Student: The target is a bacterial DUF1819 family protein.

Target sequence: MGNNRYCMSFTTGSLFHSESVKLAAVYLNLGDWNSVRDKAIAENLLQARTLATLKRSCREVISRLKTLNPGELEFLIEGSHQERSYLLWLAVCRRYQFIADFAVELLRERYITLKDDLTYEDFDSFFNQKSEWHSELDRVTSTTRAKLRQVLFNILRNAELLTANNIIHAAMLSPRLLDLILKRNRGDLLYFPIFESDVKGMMR

Starting binder: MSEELRAFMERYIGPDDGLYHRPERAIERLYRERGFSGEVTRAQFERAFDESLEEEVLLDEDALLDVLERVVR

Computed backbone of the complex, before any changes:
């Protein structure tokens, strides 16, 4: 499990909220991710300005959505804005082990130890720490690291897990989203800044 | 690099498209660092970009350079 190389290909975009809802809806109709990709590119469904951006965005959105089962994809279509954002954050954590580790070891850890902020310096320290066990990170240039950091923090803000002032925002999981997560994998709750006692209260 | 390829890259690659926003650097390094002397065509560059997307490794200038060299040789 933790012996695999980190995939660090999250170098562009954001949470892709509207794009993800659009492609999830296409998938629920077509039933095949290759067909979704082909249609999205042929019709420029993501309204990208360039072909490279369209191809990168399609690949990124689809790779995240592939981590969701059909029930989760249906929830994505029907949920509130905040519920969609949290589910997409979960998809990102499932897609990228580096981000999953960041979520557990830095984001959640700071929140449950009552440290209210999360900054670029915190990311850089985390990155340096992980590079001691992941030699593939040694090849990441300073420009690439800055882009990875920018994208990750944009995702956190768009998922309403970080404020514009770099304050960690507790996850406000709705009862139906919480139920969806627990039915599939209770361990996925570790990606959210939330106290376990608050989770137990929500289940009541 | 040909005018056709340069014009294609300007239209194909957006201004802030991640690691590939400066693809001319990979082509320059191909000539400078890898000893390539031929012509890089539009089709070869597009193929190299598409193939780098299918790899599950870093999408950066080094990755594009490696794929580009494989495509042109």

Every structure and outcome here is a prediction, with no binding measurements behind it.

What happens with the binder mutations F49V and L59R?

Tutor: F49, in helix 3, rests against target A52, while loop residue L59 grazes target S9, T11 and R56. The modelled interface deteriorates, so the starting design remains our template. The variant has no reliable placement. Valine may cover A52 less well, or the new arginine may be repelled by target R56.

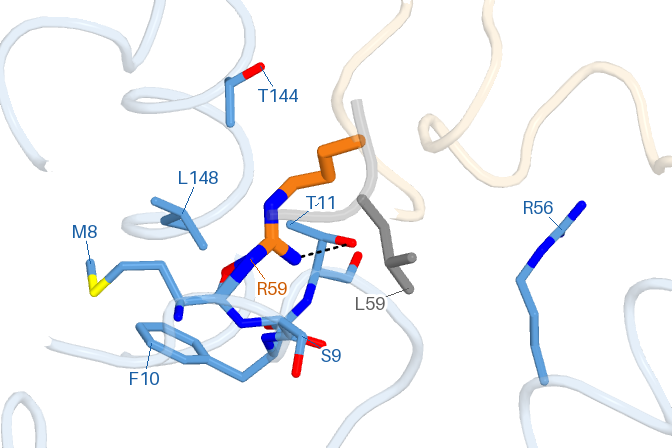
L59R near target S9, T11 and R56, with the old side chain gray, the new one orange and target residues blue. Throughout, dashed lines are the polar contacts of just the one model drawn; the text goes by what most predictions agree on, which may be fewer bonds.

Student: What about E55D with L58W?

Tutor: Neither E55 in helix 3 nor L58 in the following loop has a steady target contact. The pair is predicted to be deleterious and is dropped. No dependable binding arrangement emerges, and the old contacts do not explain why.

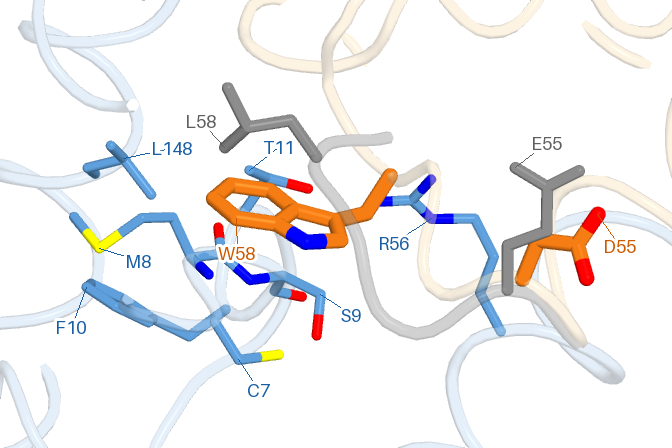
L58W and E55D, laid onto the template's pose near target S9, F10, T11 and R56.

Student: And V40I with L59D?

Tutor: Both are loop positions. V40 has no lasting target partner, and L59 only brushes target S9, T11 and R56. The modelled interface improves, making this the template. Binder D59 lies against target T11 and hydrogen-bonds to it, while I40 stays unengaged. Elsewhere, binder D17 and E54 gain salt bridges to target R56 and R59 respectively, and binder E56 hydrogen-bonds to target S9. Aspartate probably suits this polar patch better than leucine, although its effect cannot be separated from that of V40I.

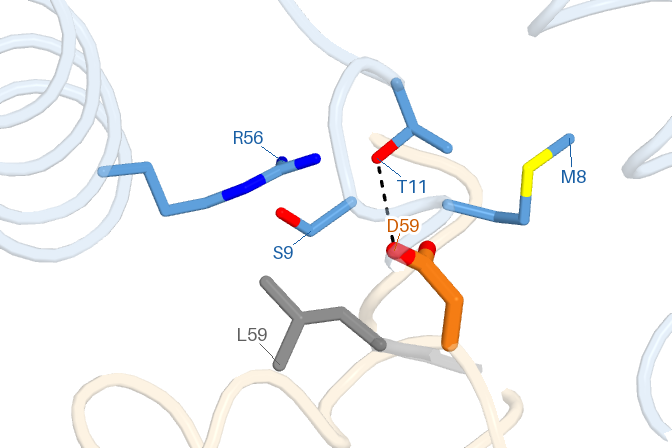
L59D beside target M8, S9, T11 and R56.

Student: How do Y20E and F36Y fare?

Tutor: Y20 in helix 2 and F36 in a loop both lack steady target contacts. This variant outperforms the template in silico and replaces it. E20 just reaches target T143, and Y36 finds no partner. Binder D17 trades its salt bridge with target R56 for a backbone hydrogen bond, and also hydrogen-bonds to target T50 and T53. Extra negative charge may suit this basic site, but the cause is uncertain.

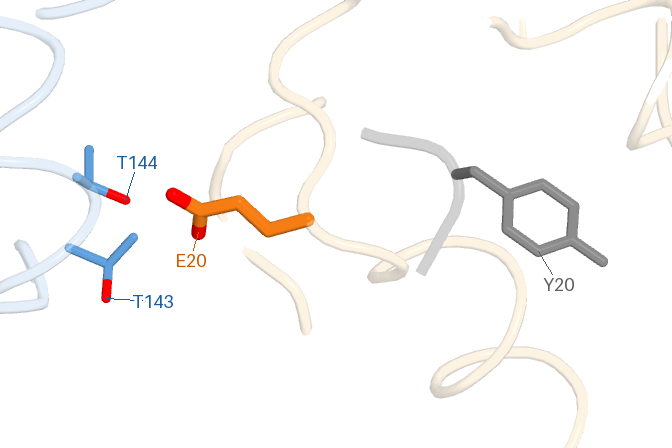
Y20E near target T143 and T144, with the old binder laid onto the new pose.

Student: What do E10K and P23F do?

Tutor: E10 in helix 1 and P23 in helix 2 make no consistent contact with the target. The modelled interface improves greatly, and both mutations join the template. Neither new residue engages the target either. However, binder I13 gains a backbone hydrogen bond to target T50 and settles against A52, while binder D17 swaps its recent hydrogen bonds back for the salt bridge to target R56. Proline constrains the backbone, so replacing it might help helix 2 settle, but no variant isolates that mutation.

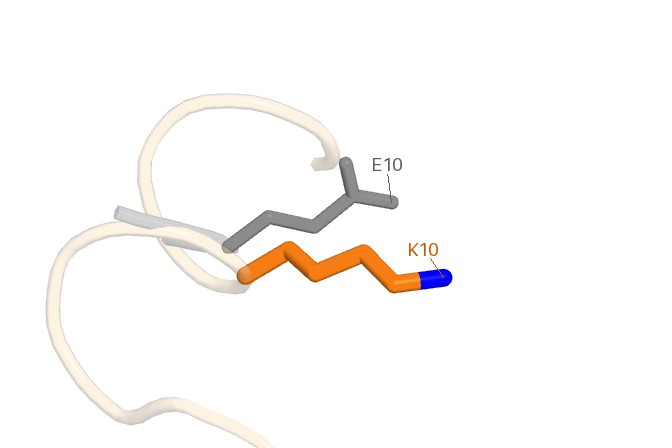
E10K, with no target residue close enough to be drawn.

Student: What comes of D50Q and L53Q?

Tutor: Both sit in helix 3, where D50 forms a salt bridge with target K55 and L53 lies across target K55, R56 and R59. The variant underperforms badly in silico and is discarded. It cannot be placed with confidence. Glutamine presumably replaces neither the aspartate's charge nor the leucine's nonpolar fit against the long carbon stems of those basic side chains.

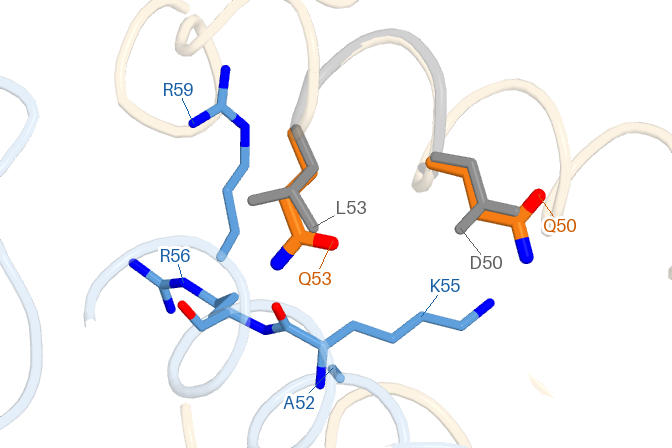
L53Q and D50Q, laid onto the template's pose beside target A52, K55, R56 and R59.

Student: And I13K with E54R?

Tutor: I13, in helix 1, touches target A52 and has a backbone hydrogen bond to T50. E54, in helix 3, holds target R59 through a salt bridge and a backbone hydrogen bond. These mutations are predicted to be strongly deleterious, so the template stands. The pose becomes uncertain, plausibly because both add positive charge near a basic surface, one of them reversing a salt-bridge partner.

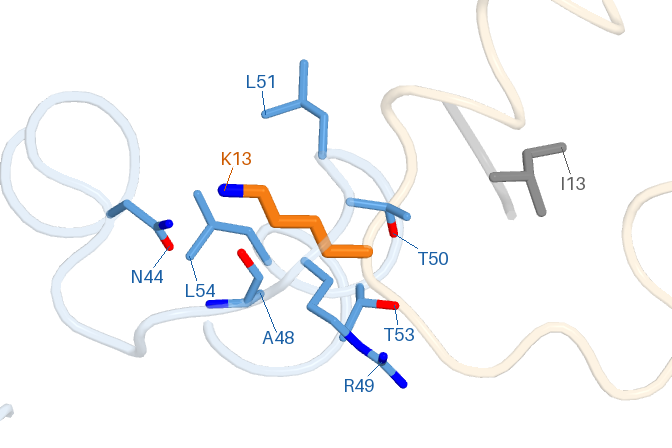
I13K, laid onto the template's pose near target R49, T50, L51 and T53.

Student: What about D17E and E56D?

Tutor: Loop residue D17 pairs with target R56 and leans on K147. E56, in another loop, hydrogen-bonds to target S9 and forms salt bridges with R59 and R95. The modelled interface deteriorates, and neither mutation is kept. Binder E17 has no steady contact, while D56 touches target S9 and keeps R59 but loses R95. Since the charges are unchanged, side-chain length probably matters at one or both positions.

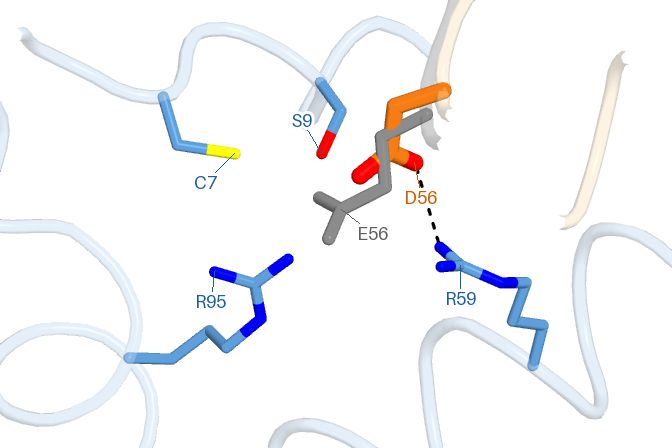
E56D among target C7, S9, R59 and R95.

Student: How does D59V with D62R compare?

Tutor: D59 has its hydrogen bond to target T11, and D62 in helix 4 skims target R139. In silico, the variant underperforms the template, which stays. Binder V59 touches target T11 and T144 without the hydrogen bond, and R62 has no stable partner. Losing that bond, or placing a positive charge near target R139, could be responsible.

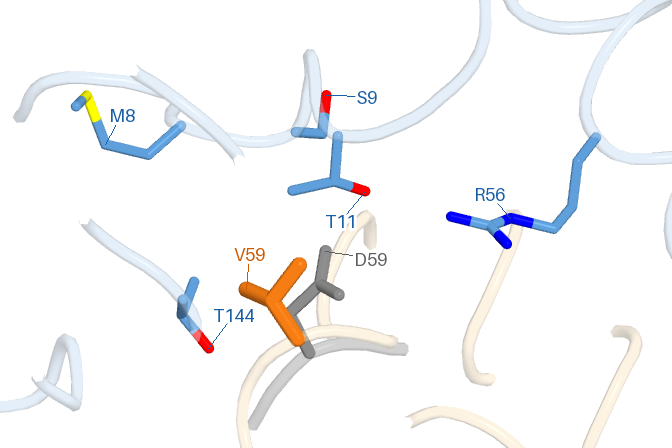
D59V near target S9, T11, R56 and T144.

Student: And G14D with D59Y?

Tutor: Loop residue G14 lightly touches target T50, and D59 is bonded to target T11. The modelled interface deteriorates sharply, leaving the template unchanged. Yet binder D14 gains a salt bridge to target R49 and hydrogen bonds to T50 and T53. Binder Y59 lies against target S9, T11 and T144, with a backbone hydrogen bond to T144. The bond to T11 disappears, as does binder I13's bond to target T50. Those losses, or the loss of glycine's backbone freedom, may outweigh the new contacts.

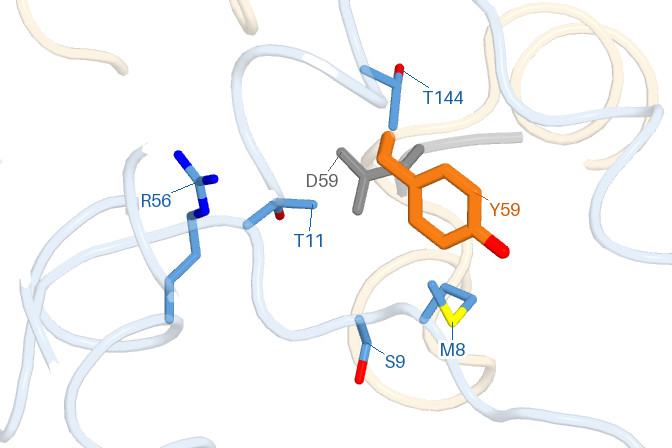
D59Y beside target S9, T11, R56 and T144.

Student: What happens with F49V and D50Y?

Tutor: In this template, F49 nestles against target A52, K55 and R56, and D50 pairs with target K55. The combination is predicted to be highly deleterious and is set aside. No trustworthy pose results. Both variants containing F49V do poorly, suggesting that the large ring is useful, but each has a second mutation, and here that one removes a salt-bridging charge.

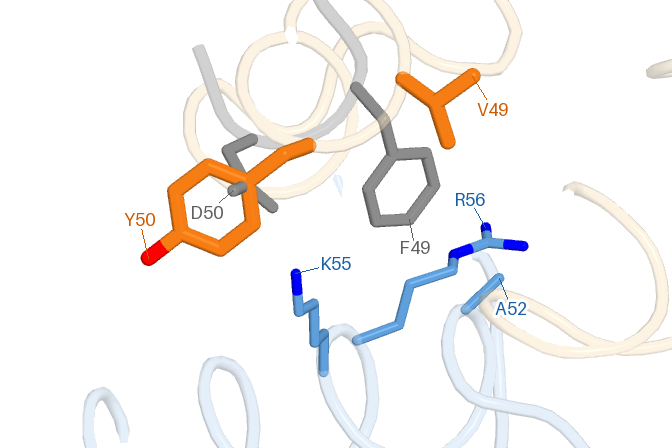
F49V and D50Y, laid onto the template's pose by target A52, K55 and R56.

Student: What about D17T and E56N?

Tutor: D17 forms a salt bridge with target R56, while E56 reaches target S9, R59 and R95. This variant underperforms by a wide margin in silico and is not carried forward. Its position on the target is unresolved. Both replacements are polar but neutral, so hydrogen-bonding ability alone may not satisfy these arginines.

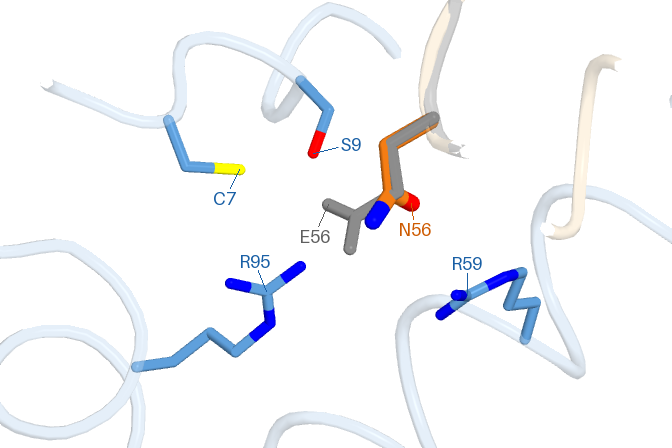
E56N, laid onto the template's pose near target C7, S9, R59 and R95.

Student: And E55D with L58G?

Tutor: E55 still has no steady partner, but L58 now rests on target R56. The modelled interface deteriorates markedly, and the template is retained. Neither new residue holds a contact, and binder E54 loses both its bonds to target R59. Glycine removes the leucine's packing and may loosen the loop, while aspartate favors helices less than glutamate does. Either could unsettle E54.

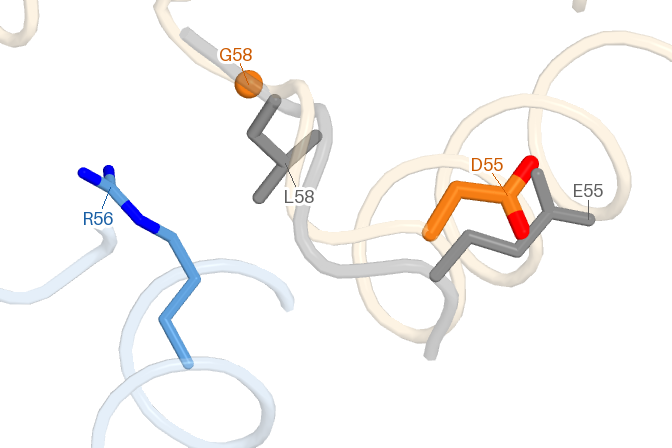
L58G and E55D with target R56.

Student: What is predicted for D17W and R22Q?

Tutor: D17 contacts target R56 and K147, whereas R22 in helix 2 has no regular target contact. The prediction is strongly deleterious, so both mutations are dropped. Neither replacement engages the target. Binder I13 also lets go of target T50 and A52, and binder L19 of target R56. A bulky, uncharged ring in place of aspartate may disturb this whole stretch, though R22Q could contribute.

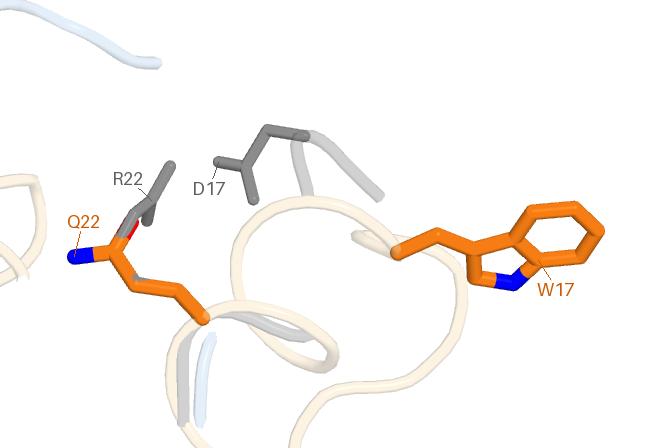
D17W and R22Q, with the old binder laid onto the new pose and no target residue near enough to draw.

Student: How about I13F with E56D?

Tutor: I13 meets target T50 and A52, and E56 links target S9, R59 and R95. In silico the variant greatly underperforms, so the template holds. Binder F13 still touches target A52 but lacks the bond to T50, and binder D56 keeps target S9 but neither salt bridge. The pose shifts, costing binder D17 and E54 their salt bridges and D59 its packing against target T11. The larger ring and shorter acid may together pull the binder out of register.

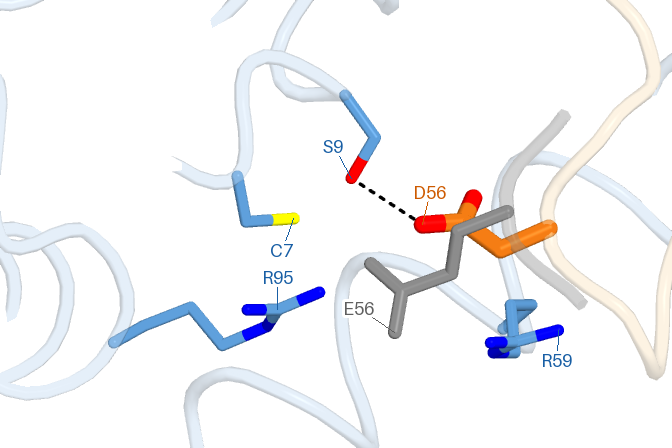
E56D near target C7, S9, R59 and R95.

Student: And L19Y with E56W?

Tutor: L19, in helix 2, sits against target R56, and E56 again has target S9, R59 and R95 as partners. The modelled interface deteriorates severely, and neither mutation is adopted. Binder Y19 adds a hydrogen bond to target R56, but binder D17 loses its salt bridge there. Binder W56 lies against target S9, R59 and S63. Aromatic contact seems a poor substitute for the lost charge pairs.

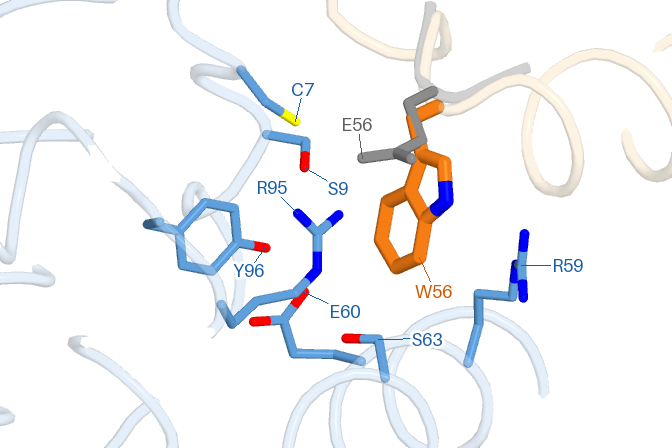
E56W among target S9, R59, S63 and R95.

Student: Which design comes out best overall?

Tutor: It is the template carrying E10K, Y20E, P23F, F36Y, V40I and L59D. It far outperforms the starting design in silico, and its interface is predicted with confidence.

Final binder: MSEELRAFMKRYIGPDDGLEHRFERAIERLYRERGYSGEITRAQFERAFDESLEEEVLDDEDALLDVLERVVR

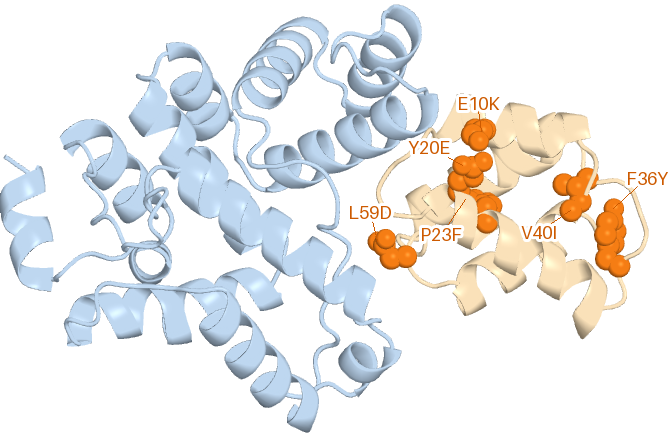
The whole final complex, with the target pale blue, the binder pale orange and side chains that differ from the start as orange spheres.

Student: So what does this target want from a binder?

Tutor: The predictions favor a nonpolar patch surrounded by acids. Binder Y12, I13 and F49 gather around target A52, with Y12 and I13 also making backbone hydrogen bonds. Binder L19, F49, L53 and L58 lie against target R56.

Among the binder's acids, D17 pairs with target R56, D50 with target K55, E54 with target R59, E56 with target R59 and R95, and D60 with target R139. Binder D59 hydrogen-bonds to target T11. Reach appears to matter too, with aspartate favored at binder positions 17 and 59 and glutamate at 56.

The predictions argue against neutralizing or reversing the acids that were varied, shrinking binder F49 or L58, making L53 polar, or putting lysine or phenylalanine at I13. Because the mutations come in pairs, these preferences are inferences. Positions without target contacts are worth exploring, but at the interface the predictions favor keeping the charge pairs over trading them for bulky aromatic contacts.